The target is a ketosteroid isomerase-like protein from Pseudomonadota. Its binding site spans a helix, a neighbouring strand and nearby loops, with hydrophobic side chains bordered by charged ones.

Target sequence: MTAVTEALVMEIEAAFNSRDVERILSYFAEDGVFFTARGPTKTGIELKGKAAIGVFLRDRFSYIPDMYWNPQYRFVAGDRGVSYWTVTGTNQRTGATLDLHGCDIFHFRDGKIVLKDTFWKTIEP

The starting design is a 65-residue minibinder: GISFEDFAKYLGLNPDEEFLKEFIEHMASKGLEVPEIVTSERFDNAVKYLAEFLNERQDRKLRKQ

Predicted complex (target, then binder):
């Protein structure tokens, strides 16, 4: 019986920074959805359920093994949460650096993530 | 490279015989073959198709409920 609090959002932020995919997945509902920051549609890449989310995260951390989110602030309203951060890392497949602002909007059900909607402030030339 | 089965395990899946059969059918429906060996050059595509397959599998699971 987990209330949605800023502490819960902080736990989720810490789980992502551990890059321990099983730990991260434990915060998702079985039917949880993750809209990634980038992809071919306006919802990025839509990942439905822990299996798809896990595949994505394991791949992500395999090519950005130093990926790190530096949280700036967060807040909660009912069963919604927001985390605002700067994300950094080095893409080992391309050599490109990641260093940008972004945020997550969370929807919760029974203290578990049913939606993680990720946005990046994409840097354009 | 690694086998597709080992690649799926690397990504945290537990592919049994039925899983692999279903994935092969999924790829065939797109006009594609599952490679015996997944190389680093083909990782991005392999992950993409696997994620799409898992999404469809999740959708079927929910519709049966």
């Amino acid at each position: 019986m987990t209330a949605v609090t800023e502490a819960l959002v902080m736990e989720i932020e810490a789980a992502f920074n551990s890059r321990d995919v099983e730990r991260i997945l434990s915060y998702f509902a079985e039917d949880g959805v993750f809209f990634t920051a980038r992809g071919p549609t306006k919802t990025g890449i839509e990942l439905k359920g822990k299996a798809a989310i896990g595949v994505f995260l394991r791949d992500r951390f395999s090519y950005i093994p130093d990926m790190y989110w530096n949280p700036q602030y967060r807040f909660v309203a009912g069963d919604r949460g927001v985390s605002y951060w700067t994300v950094t890392g080095t893409n080992q497949r391309t050599g490109a650096t990641l260093d940008l602002h972004g945020c997550d909007i969370f929807h919760f059900r029974d203290g578990k993530i049913v939606l993680k909607d990720t946005f990046w402030k994409t840097i354009e030339p | 490279g690694i086998s597709f089965e080992d690649f799926a395990k690397y990504l945290g899946l537990n592919p049994d015989e039925e899983f692999l059969k279903e994935f092969i059918e999924h790829m065939a429906s797109k006009g594609l073959e599952v490679p015996e060996i997944v190389t680093s050059e083909r990782f991005d595509n392999a992950v993409k198709y696997l994620a799409e397959f898992l999404n469809e599998r999740q959708d079927r699971k929910l519709r049966k409920q």

The binder meets the target mainly through its third helix, with help from its first helix and the loop after it. All structures and outcomes here are computed rather than measured, and reflect how a structure prediction model rates each variant's interface. Each variant is made from, and compared with, the working design, meaning the best one so far.

## Position 55

What happens when binder asparagine 55 is mutated to tyrosine?

Prediction: The variant ranks lower and is set aside. Asn55, in the third helix, hydrogen-bonds to the backbone of target Glu46 and Lys48 and rests against that lysine. With tyrosine, the model cannot place the binder reliably. A bulky ring probably cannot reproduce the small amide's bonds to the strand.

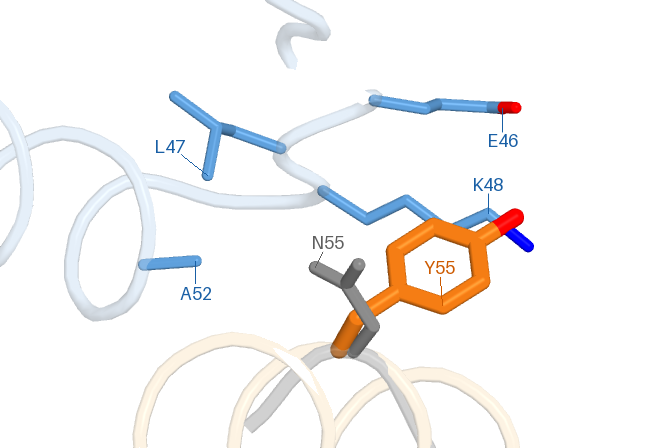
Asparagine 55 (gray) to tyrosine (orange), overlaid on the earlier design's pose, with target Glu46, Leu47, Lys48 and Ala52 in blue. These views use one predicted model apiece and draw its polar contacts as dashes; a bond that most other predictions lack is treated as absent in the text.

## Position 58

How does the binder respond to changing glutamine 58 to aspartate?

Prediction: This mutation is expected to reduce affinity, so glutamine stays. Gln58, also in the third helix, lies against target Lys48 and Gly49. The variant has no dependable modelled arrangement, but a shorter, negative side chain may sit poorly near target Glu30 and Asp31.

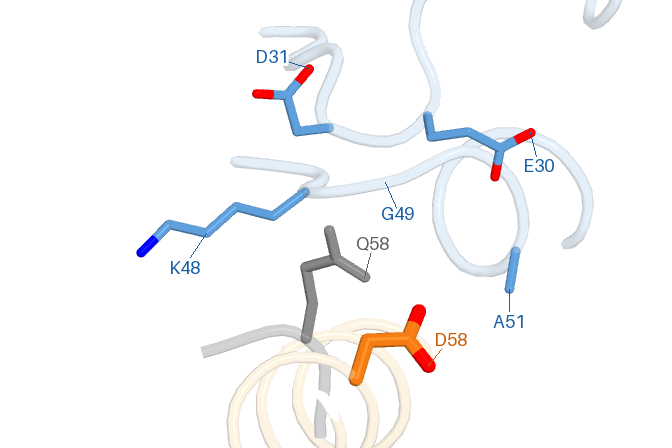
Glutamine 58 to aspartate, with target Glu30, Asp31, Lys48 and Gly49.

## Position 11

What does changing leucine 11 to glutamate do in the binder's first helix?

Prediction: It ranks lower and is dropped. Leu11 nestles against target Val55, Arg58 and Asp59, and its backbone hydrogen-bonds to Arg58. The variant's placement is uncertain. Glutamate plausibly gives up hydrophobic contact while bringing negative charge toward target Asp59.

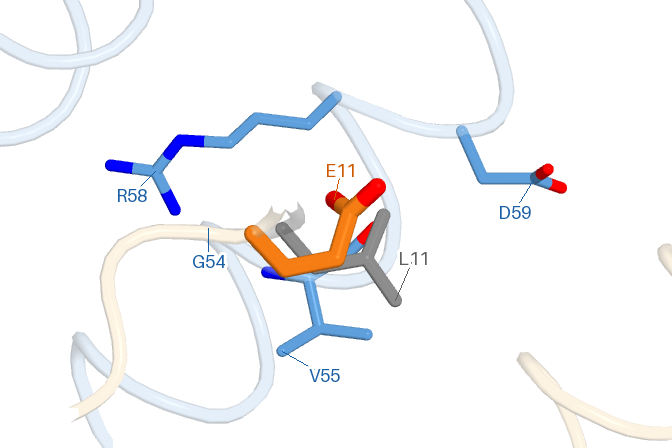
Leucine 11 to glutamate, with target Val55, Arg58 and Asp59.

## A ring at position 11

What about binder leucine 11 to phenylalanine?

Prediction: This variant also ranks lower, leaving the start as the working design. No trustworthy pose shows what replaces leucine's contacts with the target helix. Since phenylalanine is hydrophobic too, size or shape seems to matter here.

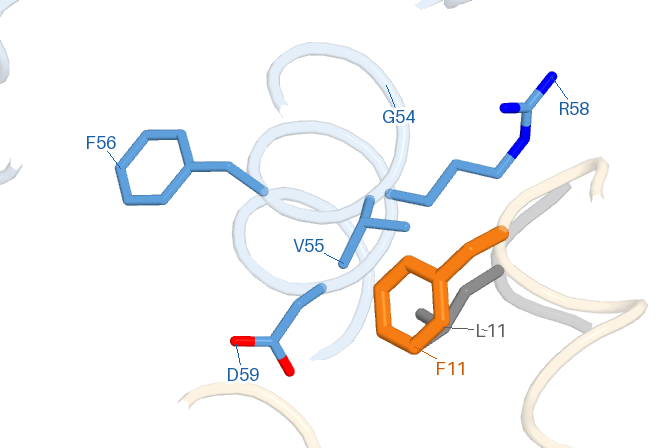
Leucine 11 to phenylalanine, overlaid on the earlier design's pose, with target Val55, Phe56, Arg58 and Asp59.

## Position 48

What follows from mutating lysine 48 to leucine in the binder's third helix?

Prediction: The variant ranks far higher and becomes the working design. The lysine has no consistent partner, whereas leucine reaches target Pro40 and Ile45. Covering these nonpolar residues is the likely benefit. Elsewhere, binder Leu11 loses its backbone hydrogen bond, and binder Asp44 loses both a salt bridge to target Arg93 and an unfavorable approach to target Asp59.

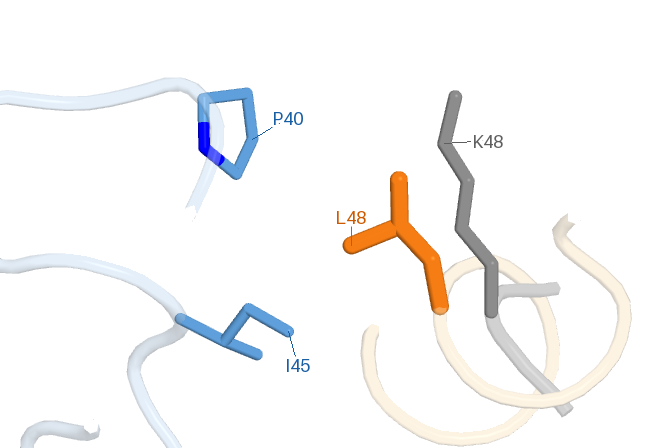
Lysine 48 to leucine, with target Pro40 and Ile45.

## Position 51

How does alanine 51 to isoleucine fare, one turn along the same binder helix?

Prediction: It is expected to enhance affinity greatly and is carried forward. Alanine only grazes target Leu47 and Ala52, while isoleucine fits against target Leu47, Val55 and Phe56, apparently filling a hydrophobic gap between strand and helix. Target Arg93 also gains contact with binder Phe43 and recovers its salt bridge with binder Asp44.

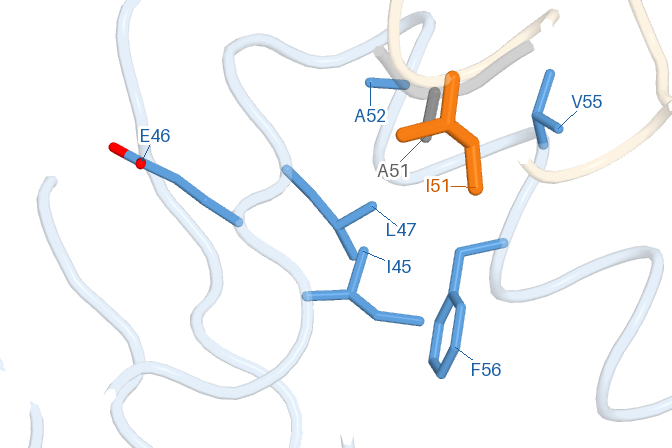
Alanine 51 to isoleucine, with target Leu47, Ala52, Val55 and Phe56.

## Position 50

What is the effect of binder leucine 50 to phenylalanine?

Prediction: The design ranks far lower, so leucine remains. From the third helix, Leu50 leans on target Val55, which the ring hardly reaches. Binder Leu11 loses contact with target Arg58, as does binder Ile51 with target Phe56, and binder Asp44 again nears the like charge of target Asp59. The ring may shift how the whole binder sits.

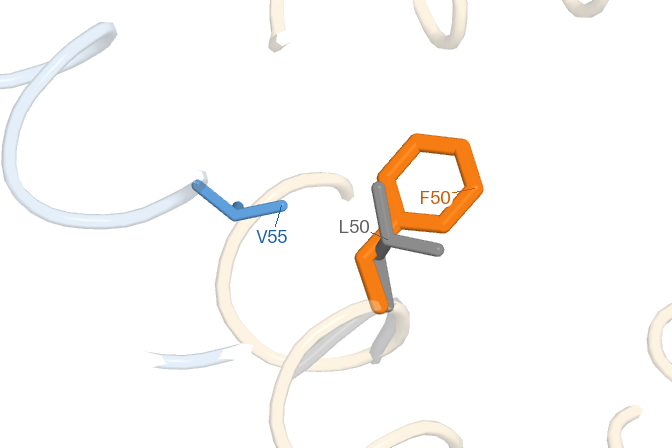
Leucine 50 to phenylalanine, with target Val55.

## Position 13

What happens with leucine 13 to valine, in the loop after the binder's first helix?

Prediction: The ranking is essentially unchanged, and the working design keeps leucine. Leu13 sits against target Val55, while the shorter valine only brushes it. Close packing from this loop position therefore appears dispensable.

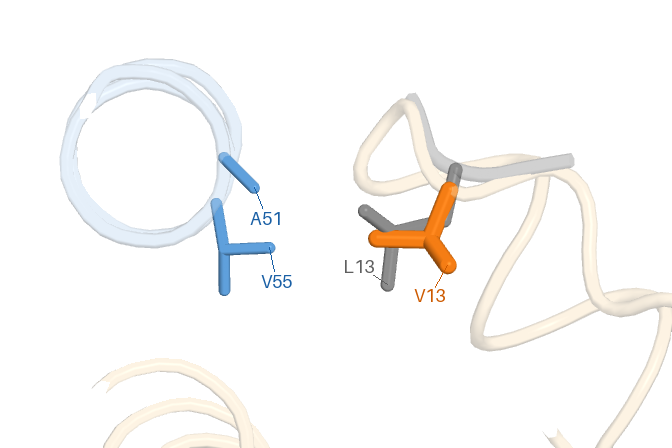
Leucine 13 to valine, with target Ala51 and Val55.

## Position 54

How does leucine 54 to isoleucine, in the binder's third helix, compare?

Prediction: The mutation is expected to reduce affinity sharply and is discarded. Leu54 covers target Ala51, Ala52 and Val55. Isoleucine keeps the alanines but loses the valine. The side chains are equal in size, so branching closer to the backbone probably spoils the fit.

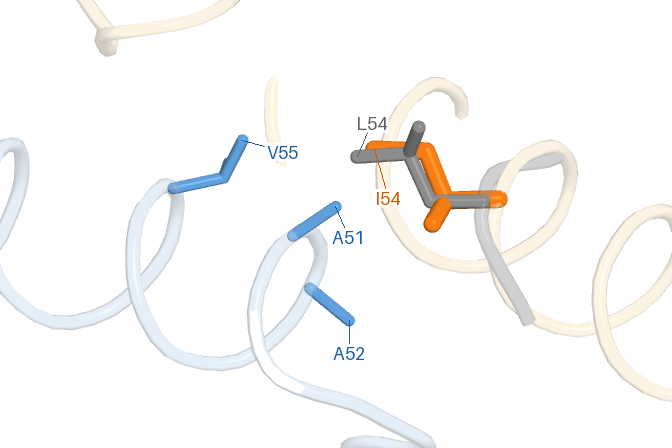
Leucine 54 to isoleucine, with target Ala51, Ala52 and Val55.

## Positions 43 and 45

What comes of pairing phenylalanine 43 to tyrosine with asparagine 45 to aspartate in the binder's third helix?

Prediction: The pair ranks higher, and both mutations join the working design. Tyr43 keeps phenylalanine's contact with target Arg93 and adds packing and a hydrogen bond with target Asp59. Binder position 45 has no lasting target contact before or after. The new bond is a plausible contributor, but neither mutation can be credited alone.

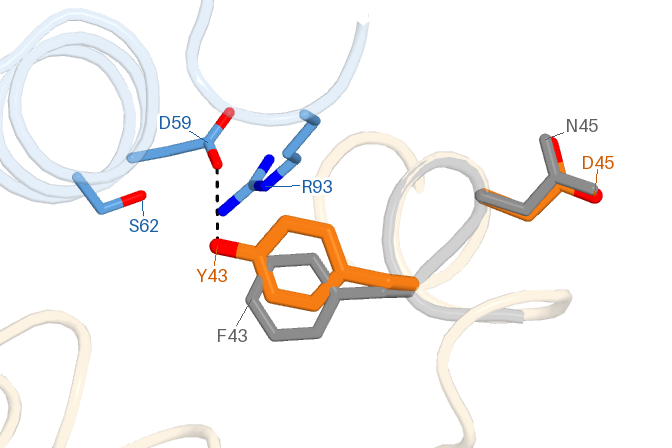
Phenylalanine 43 to tyrosine and asparagine 45 to aspartate, with target Asp59, Ser62 and Arg93.

## An isomer at position 11

Where does binder leucine 11 to isoleucine rank?

Prediction: It ranks far lower and is not kept. Like leucine, isoleucine touches target Val55, Arg58 and Asp59, so its own contacts do not explain the drop. However, binder Tyr43 loses its hydrogen bond and packing with target Asp59, suggesting that altered shape here disturbs the interface further away.

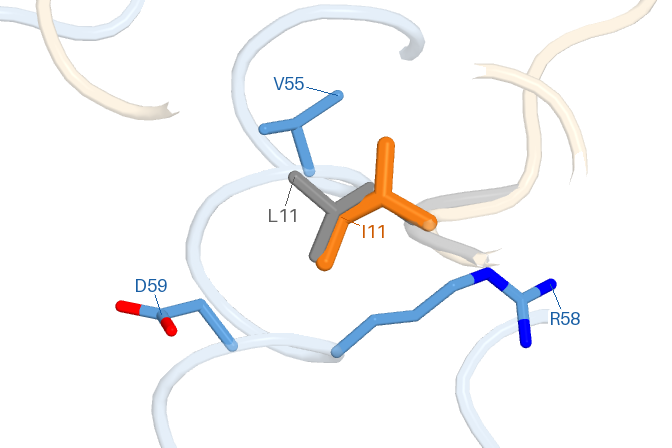
Leucine 11 to isoleucine, with target Val55, Arg58 and Asp59.

## Positions 26 and 47

What if the binder takes histidine 26 to phenylalanine together with valine 47 to arginine?

Prediction: Expected affinity stays about the same, and neither mutation is adopted. Position 26, in the second helix, makes no persistent target contact either way. In the third helix, Arg47 retains valine's packing against target Asp59 and adds a salt bridge to it, but lies near the positive target Arg93. Binder Tyr43 gains a hydrogen bond to that same Arg93. Attraction and repulsion may cancel, though the mutations' separate effects are unknown.

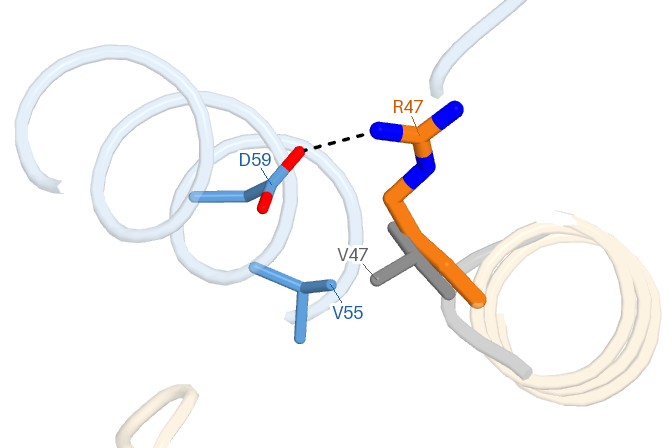
Valine 47 to arginine, with target Val55 and Asp59.

## Position 10

What does tyrosine 10 to arginine do in the binder's first helix?

Prediction: The variant ranks about level, so tyrosine stays. In the working design Tyr10 only skims target Arg58 and Ser62, and arginine makes just a glancing contact with Arg58. The position seems too peripheral for this exchange to matter.

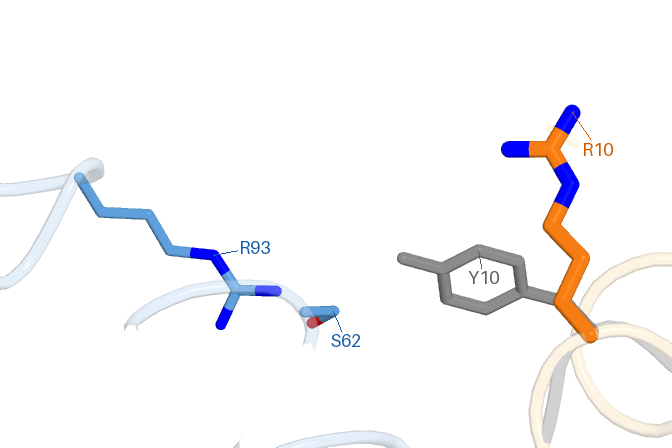
Tyrosine 10 to arginine, with target Ser62 and Arg93.

## Position 4

How does the design fare with phenylalanine 4 to isoleucine, also in the binder's first helix?

Prediction: This mutation is expected to enhance affinity and enters the working design. Neither side chain consistently touches the target, and binder Leu50 loses its packing against target Val55, so the contacts do not account for the gain. A change in the binder's internal packing is one possibility.

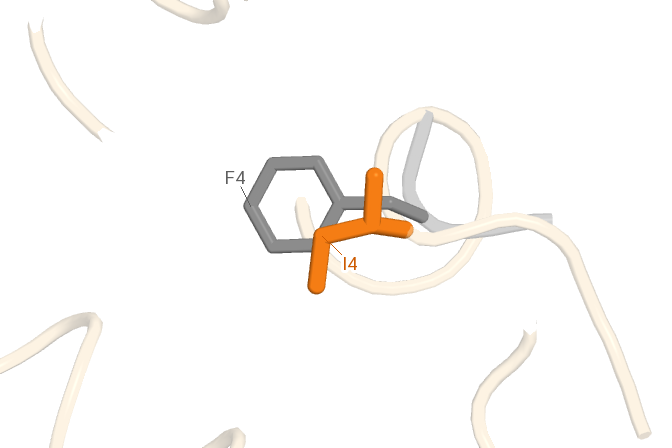
Phenylalanine 4 to isoleucine, with no target residue near enough to draw.

## Position 55 in a new background

What does binder asparagine 55 to tyrosine do in the current working design?

Prediction: The variant ranks far lower, and asparagine is retained. Asn55 still bonds to the backbone of target Glu46 and Lys48, and tyrosine again leaves the binder without a reliable placement. The intervening mutations apparently cannot make up for this substitution.

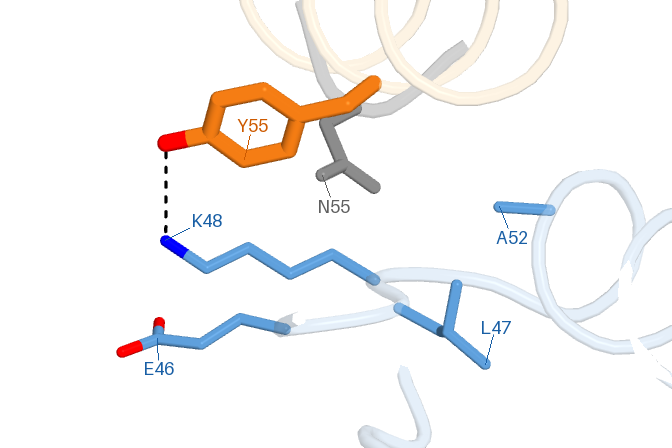
Asparagine 55 to tyrosine, with target Glu46, Leu47, Lys48 and Ala52.

## Position 43

What is the result of binder tyrosine 43 to arginine?

Prediction: The rank hardly moves, and tyrosine remains. Arginine trades tyrosine's packing and hydrogen bond for a salt bridge with target Asp59 and a hydrogen bond to target Ser62. It also brings positive charge near target Arg93, while binder Ile51 loses contact with target Val55. These gains and losses may balance.

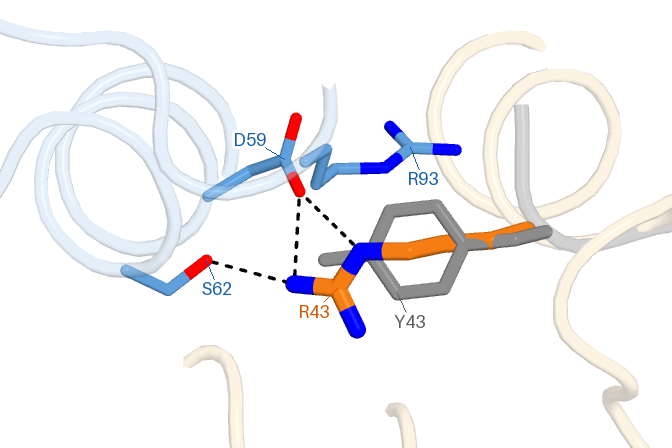
Tyrosine 43 to arginine, with target Asp59, Ser62 and Arg93.

## The resulting design

The best design overall combines phenylalanine 4 to isoleucine, phenylalanine 43 to tyrosine, asparagine 45 to aspartate, lysine 48 to leucine and alanine 51 to isoleucine. It ranks far higher than the start, and its interface is predicted with confidence.

Final sequence: GISIEDFAKYLGLNPDEEFLKEFIEHMASKGLEVPEIVTSERYDDAVLYLIEFLNERQDRKLRKQ

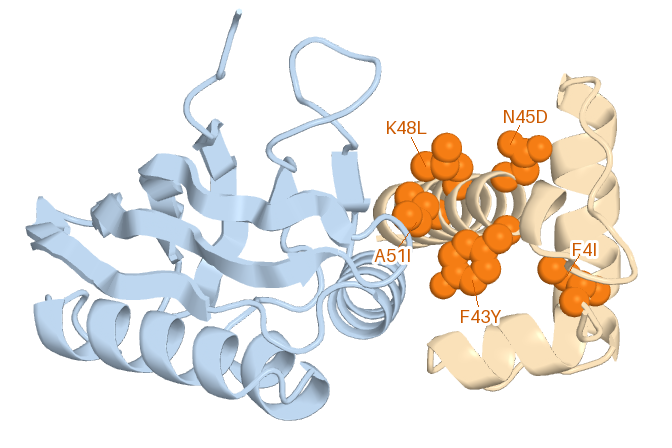
The final complex, with the target pale blue, the binder pale orange and side chains that differ from the start as orange spheres.

## What does this target want from a binder?

The predictions favor a helix bearing well-fitted aliphatic side chains. Binder Ile51 meets target Leu47 and Val55, and binder Leu54 covers target Ala51, Ala52 and Val55, supported by Leu11 from the binder's first helix. Leucine is also strongly favored over lysine at binder position 48, although its initial contacts with target Pro40 and Ile45 are not among those of the final model.

Around this core, the predictions favor keeping binder Asn55 against the target strand's backbone and binder Gln58 beside target Glu30, Lys48 and Gly49. Modelled salt bridges join binder Asp44 to target Arg93 and binder Asp59 to target Lys48. At binder position 43, tyrosine and arginine serve about equally as partners for target Asp59. Away from the interface, isoleucine is preferred to phenylalanine at binder position 4.

In the binder, the predictions argue against aromatic replacements at positions 11, 50 and 55, acidic ones at 11 and 58, and isoleucine in place of leucine at 11 and 54. Arginines that pair with target Asp59 bring no clear predicted gain, perhaps because target Arg93 lies so close.